# Exploring a minibinder against an abasic site processing protein

Target, abasic site processing protein: MCGRFTIMIQPEMLQLELDLGSVSPSLVFMKDFYPGSGIPVVVDAAQRNVEVFYWGLVPSWAKDISISRKMFNARSETLLEKPSYRTSFLRRRCLIPASGFYEWKNTNGKKIPYYFSVKNQNAFTFAGLWEYWMDASGNELYSATIITCPANPLIQSYHDRMPVILNQENRWKWMEDRSTAELSSFLRPYESDQMFVQKVQTE

Starting binder: DPFRAYFEAQIRFPMLIQALERGNERNFRRVLRQLRASPAEIRRLGRRFIRDAREFYRRHSRESYERLVRLTR

The two are predicted to dock like this:
């Protein structure tokens, strides 16, 4: 599962590289993202503003927020079958800006972190889903999840899943009113030869 | 239950950020009151968050700073 990603560039450079509108000022101190943190999302293709949503999708029908602990990734293969994701796939798609992400490889009983990024790009977008939920007290929560797919040949040596990364052609089409067949066709593994991997130095 | 209160605080900070930046004053005040009604450590963290957020937004977003000052009087 994809459980950690980063933004390694300043908000102004993110804005220019991805052709975004305004960027949440809070993003300046949000560089390293884990499930349960705030993450950057774009939910409107016309304005393209970056907002901060909770990483851990909470379906609108949920009784409480505890379900979100399981909901930071959504498998592309079953989006229409899962009640937690079906309506968001149909009506509440988003883009999630990132510079790169981690996966851990089991090597001789040790989990070794590796960092993946896209060649010749300082930022890219994951395909995501979002949802609106209100707790029993009337507090609103906007939450999101990252869609995953089977790993490409590069990542397969490290993990069996990867986040869906949208290329420049499909990035904004993902946000448009299109058939489920066409939207699903965007949810493919990114090309291995267009990605870097590097072992993370740890102690 | 302190463990439930701590878990809810992890959610309430993102809710505060969302409410602040979306201009939802009612939700911001509601979430802030609930954070302050939590155990003393979480109330202290909430006050520290407001202080640190005011300083941050003063440097990076006059709109968010002015909104935060108004909402936390």
């Amino acid at each position: 599962m994809c459980g950690r990603f980063t933004i390694m560039i300043q908000p102004e450079m993110l804005q220019l590289e991805l052709d975004l509108g305004s960027v949440s000022p809070s993003l300046v101190f949000m560089k390293d993202f884990y499930p349960g943190s705030g993450i950057p999302v774009v939910v409107d293709a016309a304005q393209r503003n970056v907002e901060v949503f909770y990483w851990g999708l909470v379906p609108s029908w949920a009784k409480d927020i505890s379900i979100s602990r399981k909901m930071f990734n959504a498998r592309s293969e079953t989006l229409l079958e899962k009640p937690s994701y079906r309506t968001s796939f149909l009506r509440r798609r988003c883009l999630i800006p990132a510079s790169g992400f981690y996966e851990w490889k089991n090597t001789n009983g040790k989990k070794i972190p590796y960092y993946f990024s896209v060649k010749n790009q300082n930022a890219f977008t994951f395909a995501g889903l979002w949802e609106y939920w209100m707790d029993a007290s009337g507090n609103e929560l906007y939450s999101a999840t990252i869609i995953t797919c089977p790993a490409n040949p590069l990542i397969q040596s490290y993990h069996d899943r990867m986040p869906v990364i949208l290329n420049q052609e499909n990035r904004w089409k993902w946000m448009e009113d299109r058939s489920t067949a066409e939207l699903s066709s965007f949810l493919r593994p990114y090309e291995s030869d267009q990605m870097f991997v590097q072992k993370v130095q740890t102690e | 239950d302190p463990f439930r209160a701590y878990f809810e605080a992890q959610i309430r900070f993102p809710m505060l950020i969302q409410a602040l930046e979306r201009g939802n004053e009612r939700n911001f005040r509601r979430v802030l009151r609930q954070l302050r009604a939590s155990p003393a450590e979480i109330r202290r963290l909430g006050r520290r968050f407001i202080r640190d957020a005011r300083e941050f937004y003063r440097r990076h977003s006059r709109e968010s700073y002015e909104r935060l000052v108004r909402l936390t009087r």

All structures and effects described here are computed predictions, plausible but untested by experiment.

## 1. Variant E21D

Q: What does shortening Glu21, in the binder's first helix, do?

A: With E21D, predicted affinity falls sharply from the starting baseline. Glu21 hydrogen-bonds to Ser24 and Ser26 in a target loop. The variant cannot be placed reliably on the target, so the contacts of Asp21 are unknown.

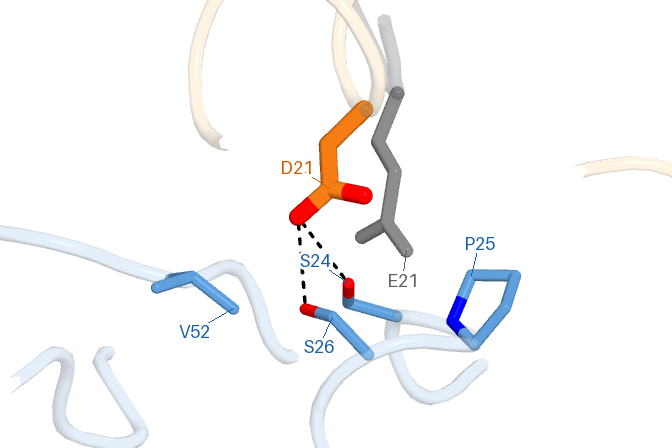
E21D beside target Ser24, Pro25, Ser26 and Val52, with the old side chain gray, the new one orange and target residues blue. These views use one predicted model apiece and draw its polar contacts as dashes; only those that persist from model to model count as bonds in the text.

## 2. Variant F7I

Q: How does isoleucine compare with the binder's Phe7 in helix 1?

A: F7I is expected to hurt badly. Phe7 rests against target Ile65 and Arg69, and the variant has no dependable binding position. A smaller, branched side chain may cover this helical patch less well.

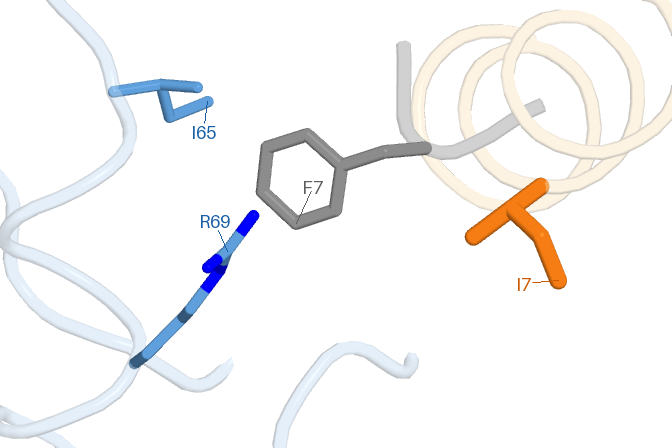
F7I, overlaid on the earlier pose, beside target Ile65 and Arg69.

## 3. Variant P14F

Q: What if the binder's Pro14, in helix 1, becomes phenylalanine?

A: Predicted affinity rises, and P14F joins the baseline. Proline touches only target Tyr54, whereas phenylalanine also reaches Gly38, Val52, Phe53 and Leu141. Covering this largely hydrophobic strand surface probably outweighs the contacts lost elsewhere, and removing proline may steady the helix. Binder Tyr57 also gains a hydrogen bond to target Ser26.

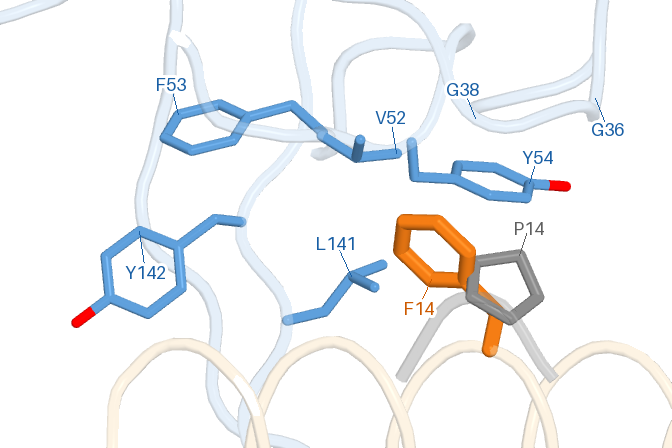
P14F among target Gly38, Val52, Phe53, Tyr54 and Leu141.

## 4. Variant Q34A

Q: What follows from trimming the binder's Gln34 in helix 2?

A: Q34A lowers predicted affinity. Glutamine hydrogen-bonds to target Asn139, while alanine makes no lasting contact. Losing that polar link is a likely cause.

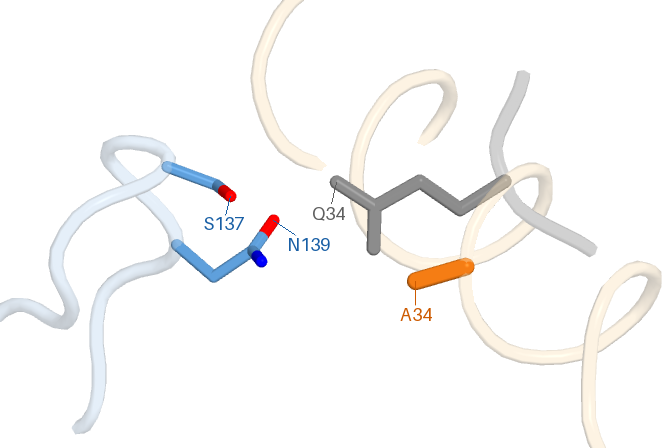
Q34A near target Ser137 and Asn139.

## 5. Variant R59A

Q: How does the binder respond to alanine at Arg59 in helix 3?

A: R59A is expected to hurt. Neither residue holds a contact with the target, so the effect may be indirect: nearby, binder Phe56 leaves target Pro25, and binder Tyr57 loses its hydrogen bond to target Ser26.

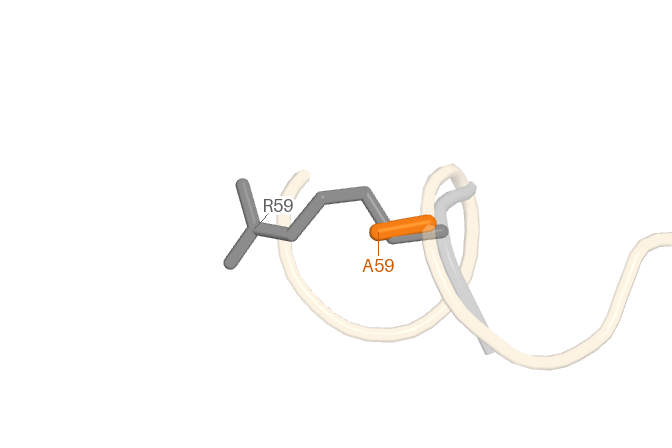
R59A, with the old binder overlaid on the new pose and no target residue close enough to draw.

## 6. Variant E21W

Q: What happens with tryptophan in place of the binder's Glu21?

A: Predicted affinity falls steeply with E21W. Tryptophan hydrogen-bonds to target Ser26 and lies against Val52, but lacks glutamate's bond to Ser24. The binder shifts, perhaps to accommodate the bulk. Despite new salt bridges elsewhere, its Phe14 loses target Val52 and its Asn27 loses the backbone of target Glu140.

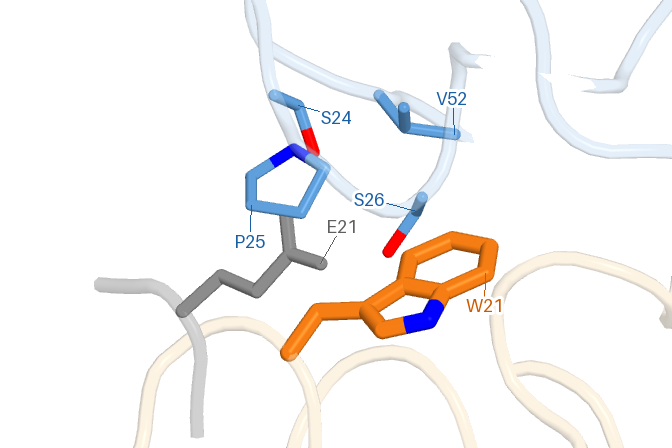
E21W beside target Ser24, Pro25, Ser26 and Val52.

## 7. Variant R12A

Q: What does alanine do at the binder's Arg12 in helix 1?

A: R12A brings predicted affinity down. Arginine only grazes target Asn139, and alanine has no stable contact. So small a difference does not readily explain the result.

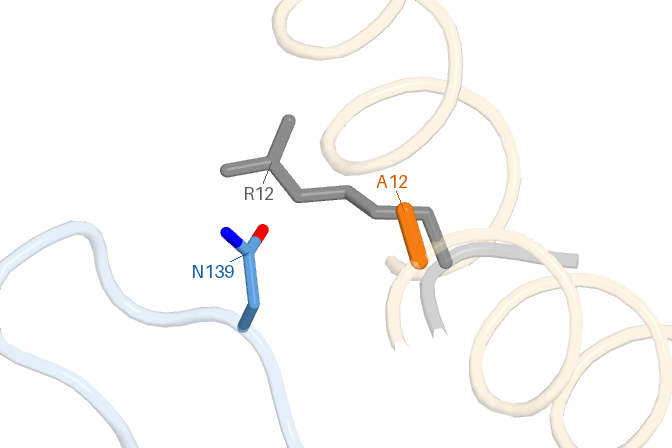
R12A near target Asn139.

## 8. Variant R22K

Q: How does lysine compare with the binder's Arg22 in helix 1?

A: R22K is expected to hurt greatly. Both side chains form a salt bridge with target Glu51 and lean on Tyr142, so the contacts leave the drop unexplained.

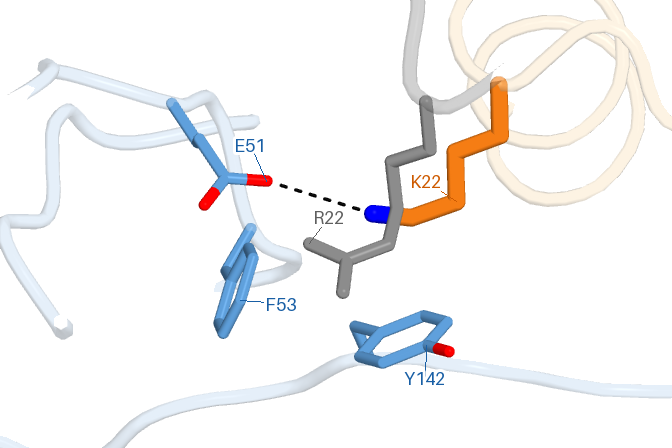
R22K beside target Glu51, Phe53 and Tyr142.

## 9. Variant N27K

Q: What if the binder's Asn27, in helix 2, becomes lysine?

A: N27K sends predicted affinity far below the baseline. Asparagine sits against target Glu140 and hydrogen-bonds to its backbone, while the variant yields no trustworthy arrangement. A short amide may suit this spot better than a long cation, even beside an acidic residue.

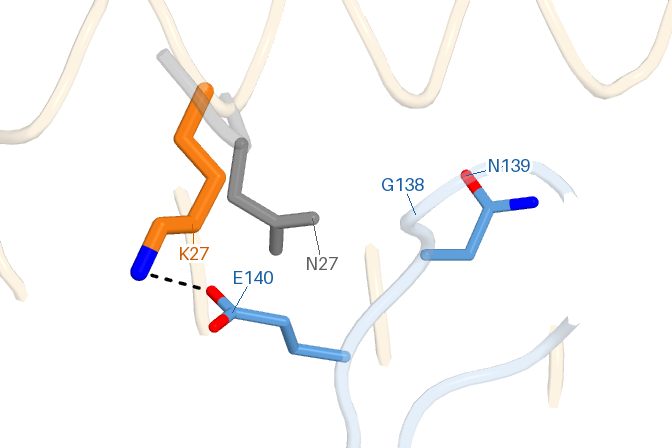
N27K beside target Gly138, Asn139 and Glu140.

## 10. Variant N24Y

Q: What does tyrosine do at Asn24, in the loop after the binder's first helix?

A: Predicted affinity falls with N24Y. Asparagine's hydrogen bond to target Glu140 disappears, and tyrosine finds no lasting partner. Binder Gln18 also loses its bond to the backbone of target Val52, suggesting that the disturbance spreads.

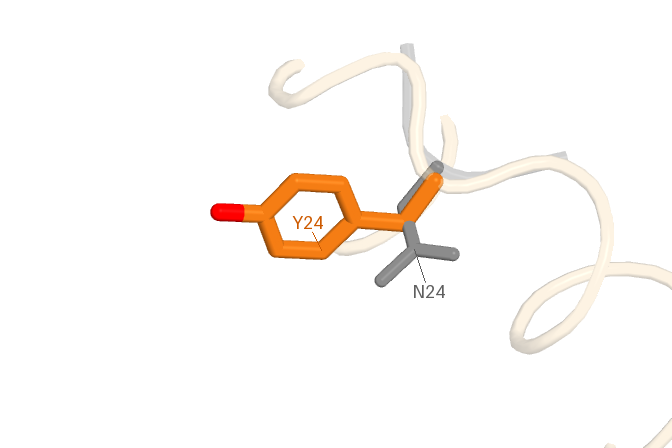
N24Y, with the old binder overlaid on the new pose and no target residue within drawing range.

## 11. Variant E21D

Q: What does shortening Glu21 do in a binder that carries Phe14?

A: Here E21D is expected to help, and the baseline becomes P14F+E21D. Aspartate keeps the hydrogen bonds to target Ser24 and Ser26 and adds contact with Val52. This variant differs from the first only by P14F, so Phe14 may seat the helix in a way that suits the shorter acid. An edit's effect can reverse with its surroundings.

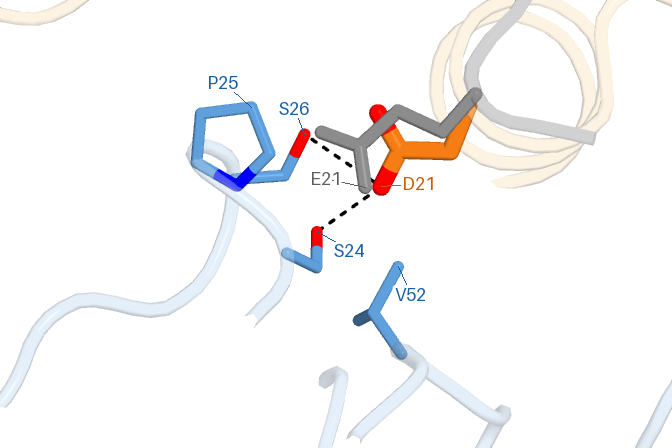
E21D beside target Ser24, Pro25, Ser26 and Val52.

## 12. Variant Q34E

Q: What happens when the binder's Gln34 becomes an acid?

A: Q34E reduces predicted affinity. The hydrogen bond to target Asn139 survives, but the new negative charge lies near target Asp135. Repulsion is the probable cost.

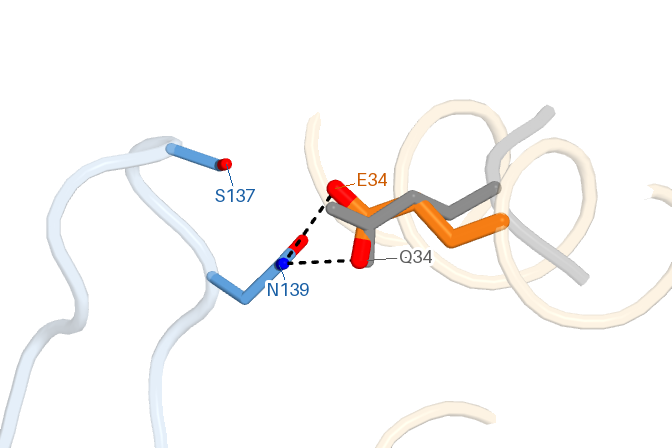
Q34E near target Ser137 and Asn139.

## 13. Variant I17Y

Q: How does tyrosine fare at the binder's Ile17 in helix 1?

A: I17Y is expected to hurt. Isoleucine only brushes target Ser26, whereas tyrosine hydrogen-bonds to it and reaches Val52. However, binder Asp21 loses its own bond to that serine, so the new contact may simply displace a more useful one.

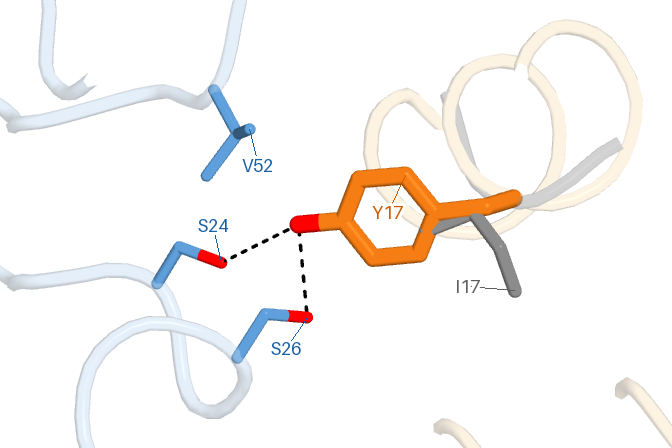
I17Y beside target Ser24, Ser26 and Val52.

## 14. Variant Y57N

Q: What if the binder's Tyr57, in helix 3, becomes asparagine?

A: Y57N causes a large fall in predicted affinity. Tyrosine both lies against target Ser26 and hydrogen-bonds to it, while asparagine engages target Ser37 and Gly38 instead. Neighboring contacts with target Pro25 and Val28 vanish too, suggesting that the ring helps hold helix 3 on this loop.

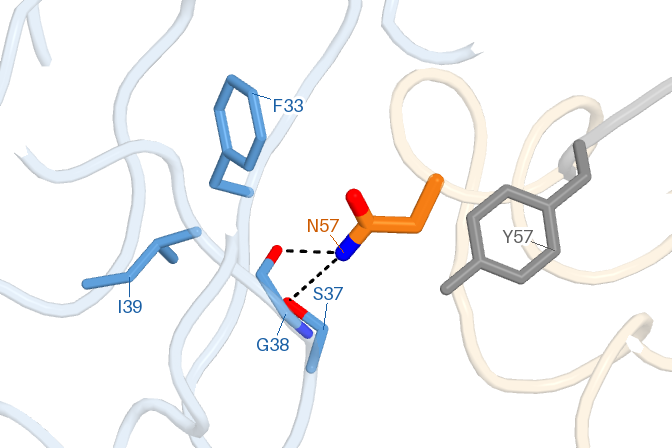
Y57N, with the old binder overlaid on the new pose, near target Phe33, Ser37, Gly38 and Ile39.

## 15. Variant S64I

Q: What does isoleucine do at the binder's Ser64 in helix 4?

A: Predicted affinity falls sharply with S64I. Serine just skims target Pro25, and isoleucine has no persistent contact. The binder moves, losing the grip of its Phe56 on target Val28 and the bond from its Tyr57 to target Ser26. The added bulk may disturb how the helices sit.

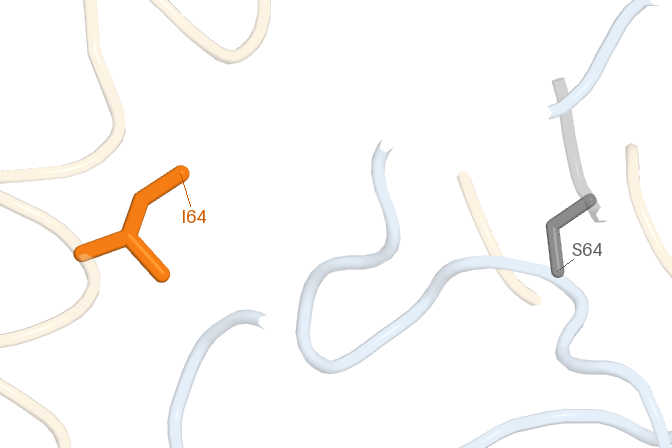
S64I, with the old binder overlaid on the new pose and no target residue near enough to show.

## 16. Variant R22L

Q: How does leucine compare with the binder's Arg22?

A: R22L lowers predicted affinity. Leucine still rests on target Tyr142, but gives up arginine's hydrogen bond to it and the salt bridge with Glu51. Those losses may contribute, though charge cannot be the whole story, since lysine keeps the bridge and suffers a large drop.

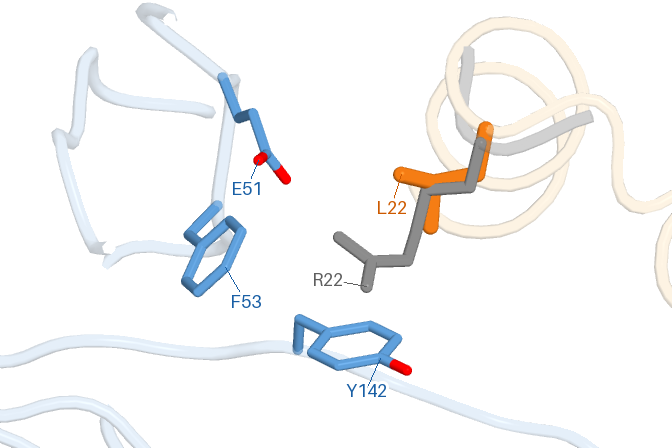
R22L beside target Glu51, Phe53 and Tyr142.

## 17. Variant I42Q

Q: What follows from making the binder's Ile42, in helix 3, polar?

A: I42Q leaves predicted affinity about level and is not carried forward. Neither side chain engages the target steadily, although binder Asn27 loses its bond to the backbone of target Glu140.

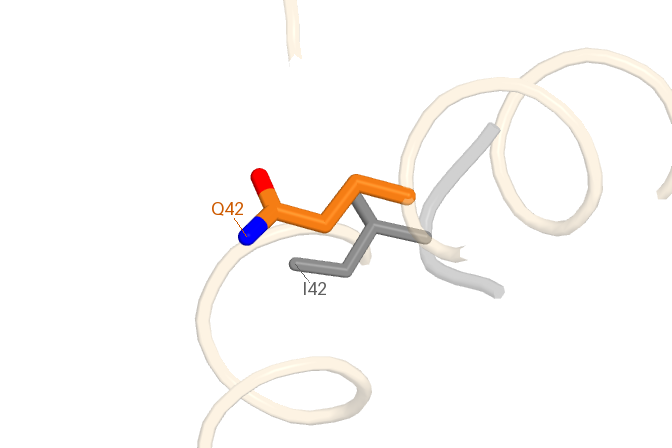
I42Q, with no target residue close enough to draw.

## 18. Variant R22V

Q: What happens with valine at the binder's Arg22?

A: R22V is expected to hurt severely. Valine keeps none of arginine's contacts with target Glu51 and Tyr142. It seems too short even for the packing that leucine retains.

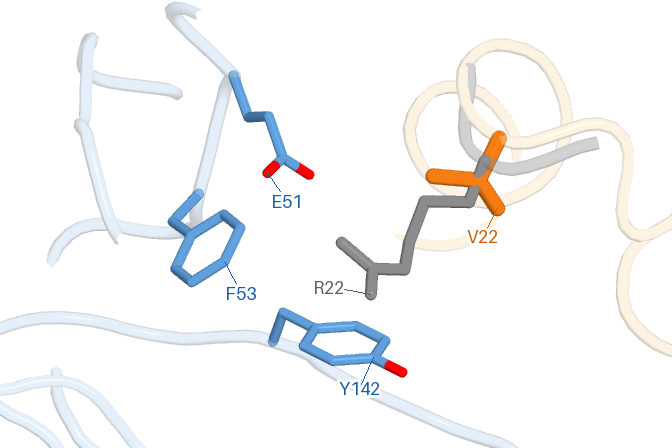
R22V beside target Glu51, Phe53 and Tyr142.

## The final design

The best design is P14F+E21D, with a confidently modelled interface and predicted affinity far above the start.

Final binder: DPFRAYFEAQIRFFMLIQALDRGNERNFRRVLRQLRASPAEIRRLGRRFIRDAREFYRRHSRESYERLVRLTR

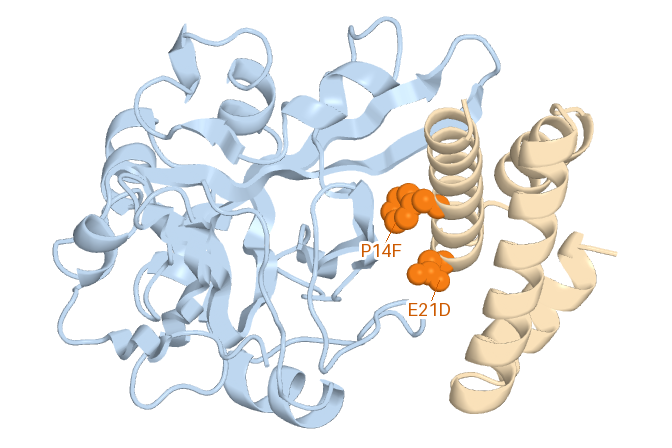
The whole final complex, with the target pale blue, the binder pale orange and the P14F+E21D side chains as orange spheres.

## What this target wants from a binder

The predictions favor phenylalanine at binder position 14, covering the target's strands around Val52, Tyr54 and Leu141. With that ring present, they favor the short acid Asp21 facing target Ser24 and Ser26. Binder Tyr57 meets the same loop with both an aromatic surface and a hydrogen bond.

Around this center, they favor keeping binder Phe7 against target Ile65 and Arg69, and arginine specifically at position 22, against target Glu51 and Tyr142. Neutral amides at binder positions 24, 27 and 34 suit target Asn139 and Glu140.

They argue against bulkier residues at binder positions 17, 21, 24 and 64, lysine at 27, and a negative charge near target Asp135. They also disfavor trimming binder Arg12 or Arg59 to alanine, even though these residues make little or no direct contact.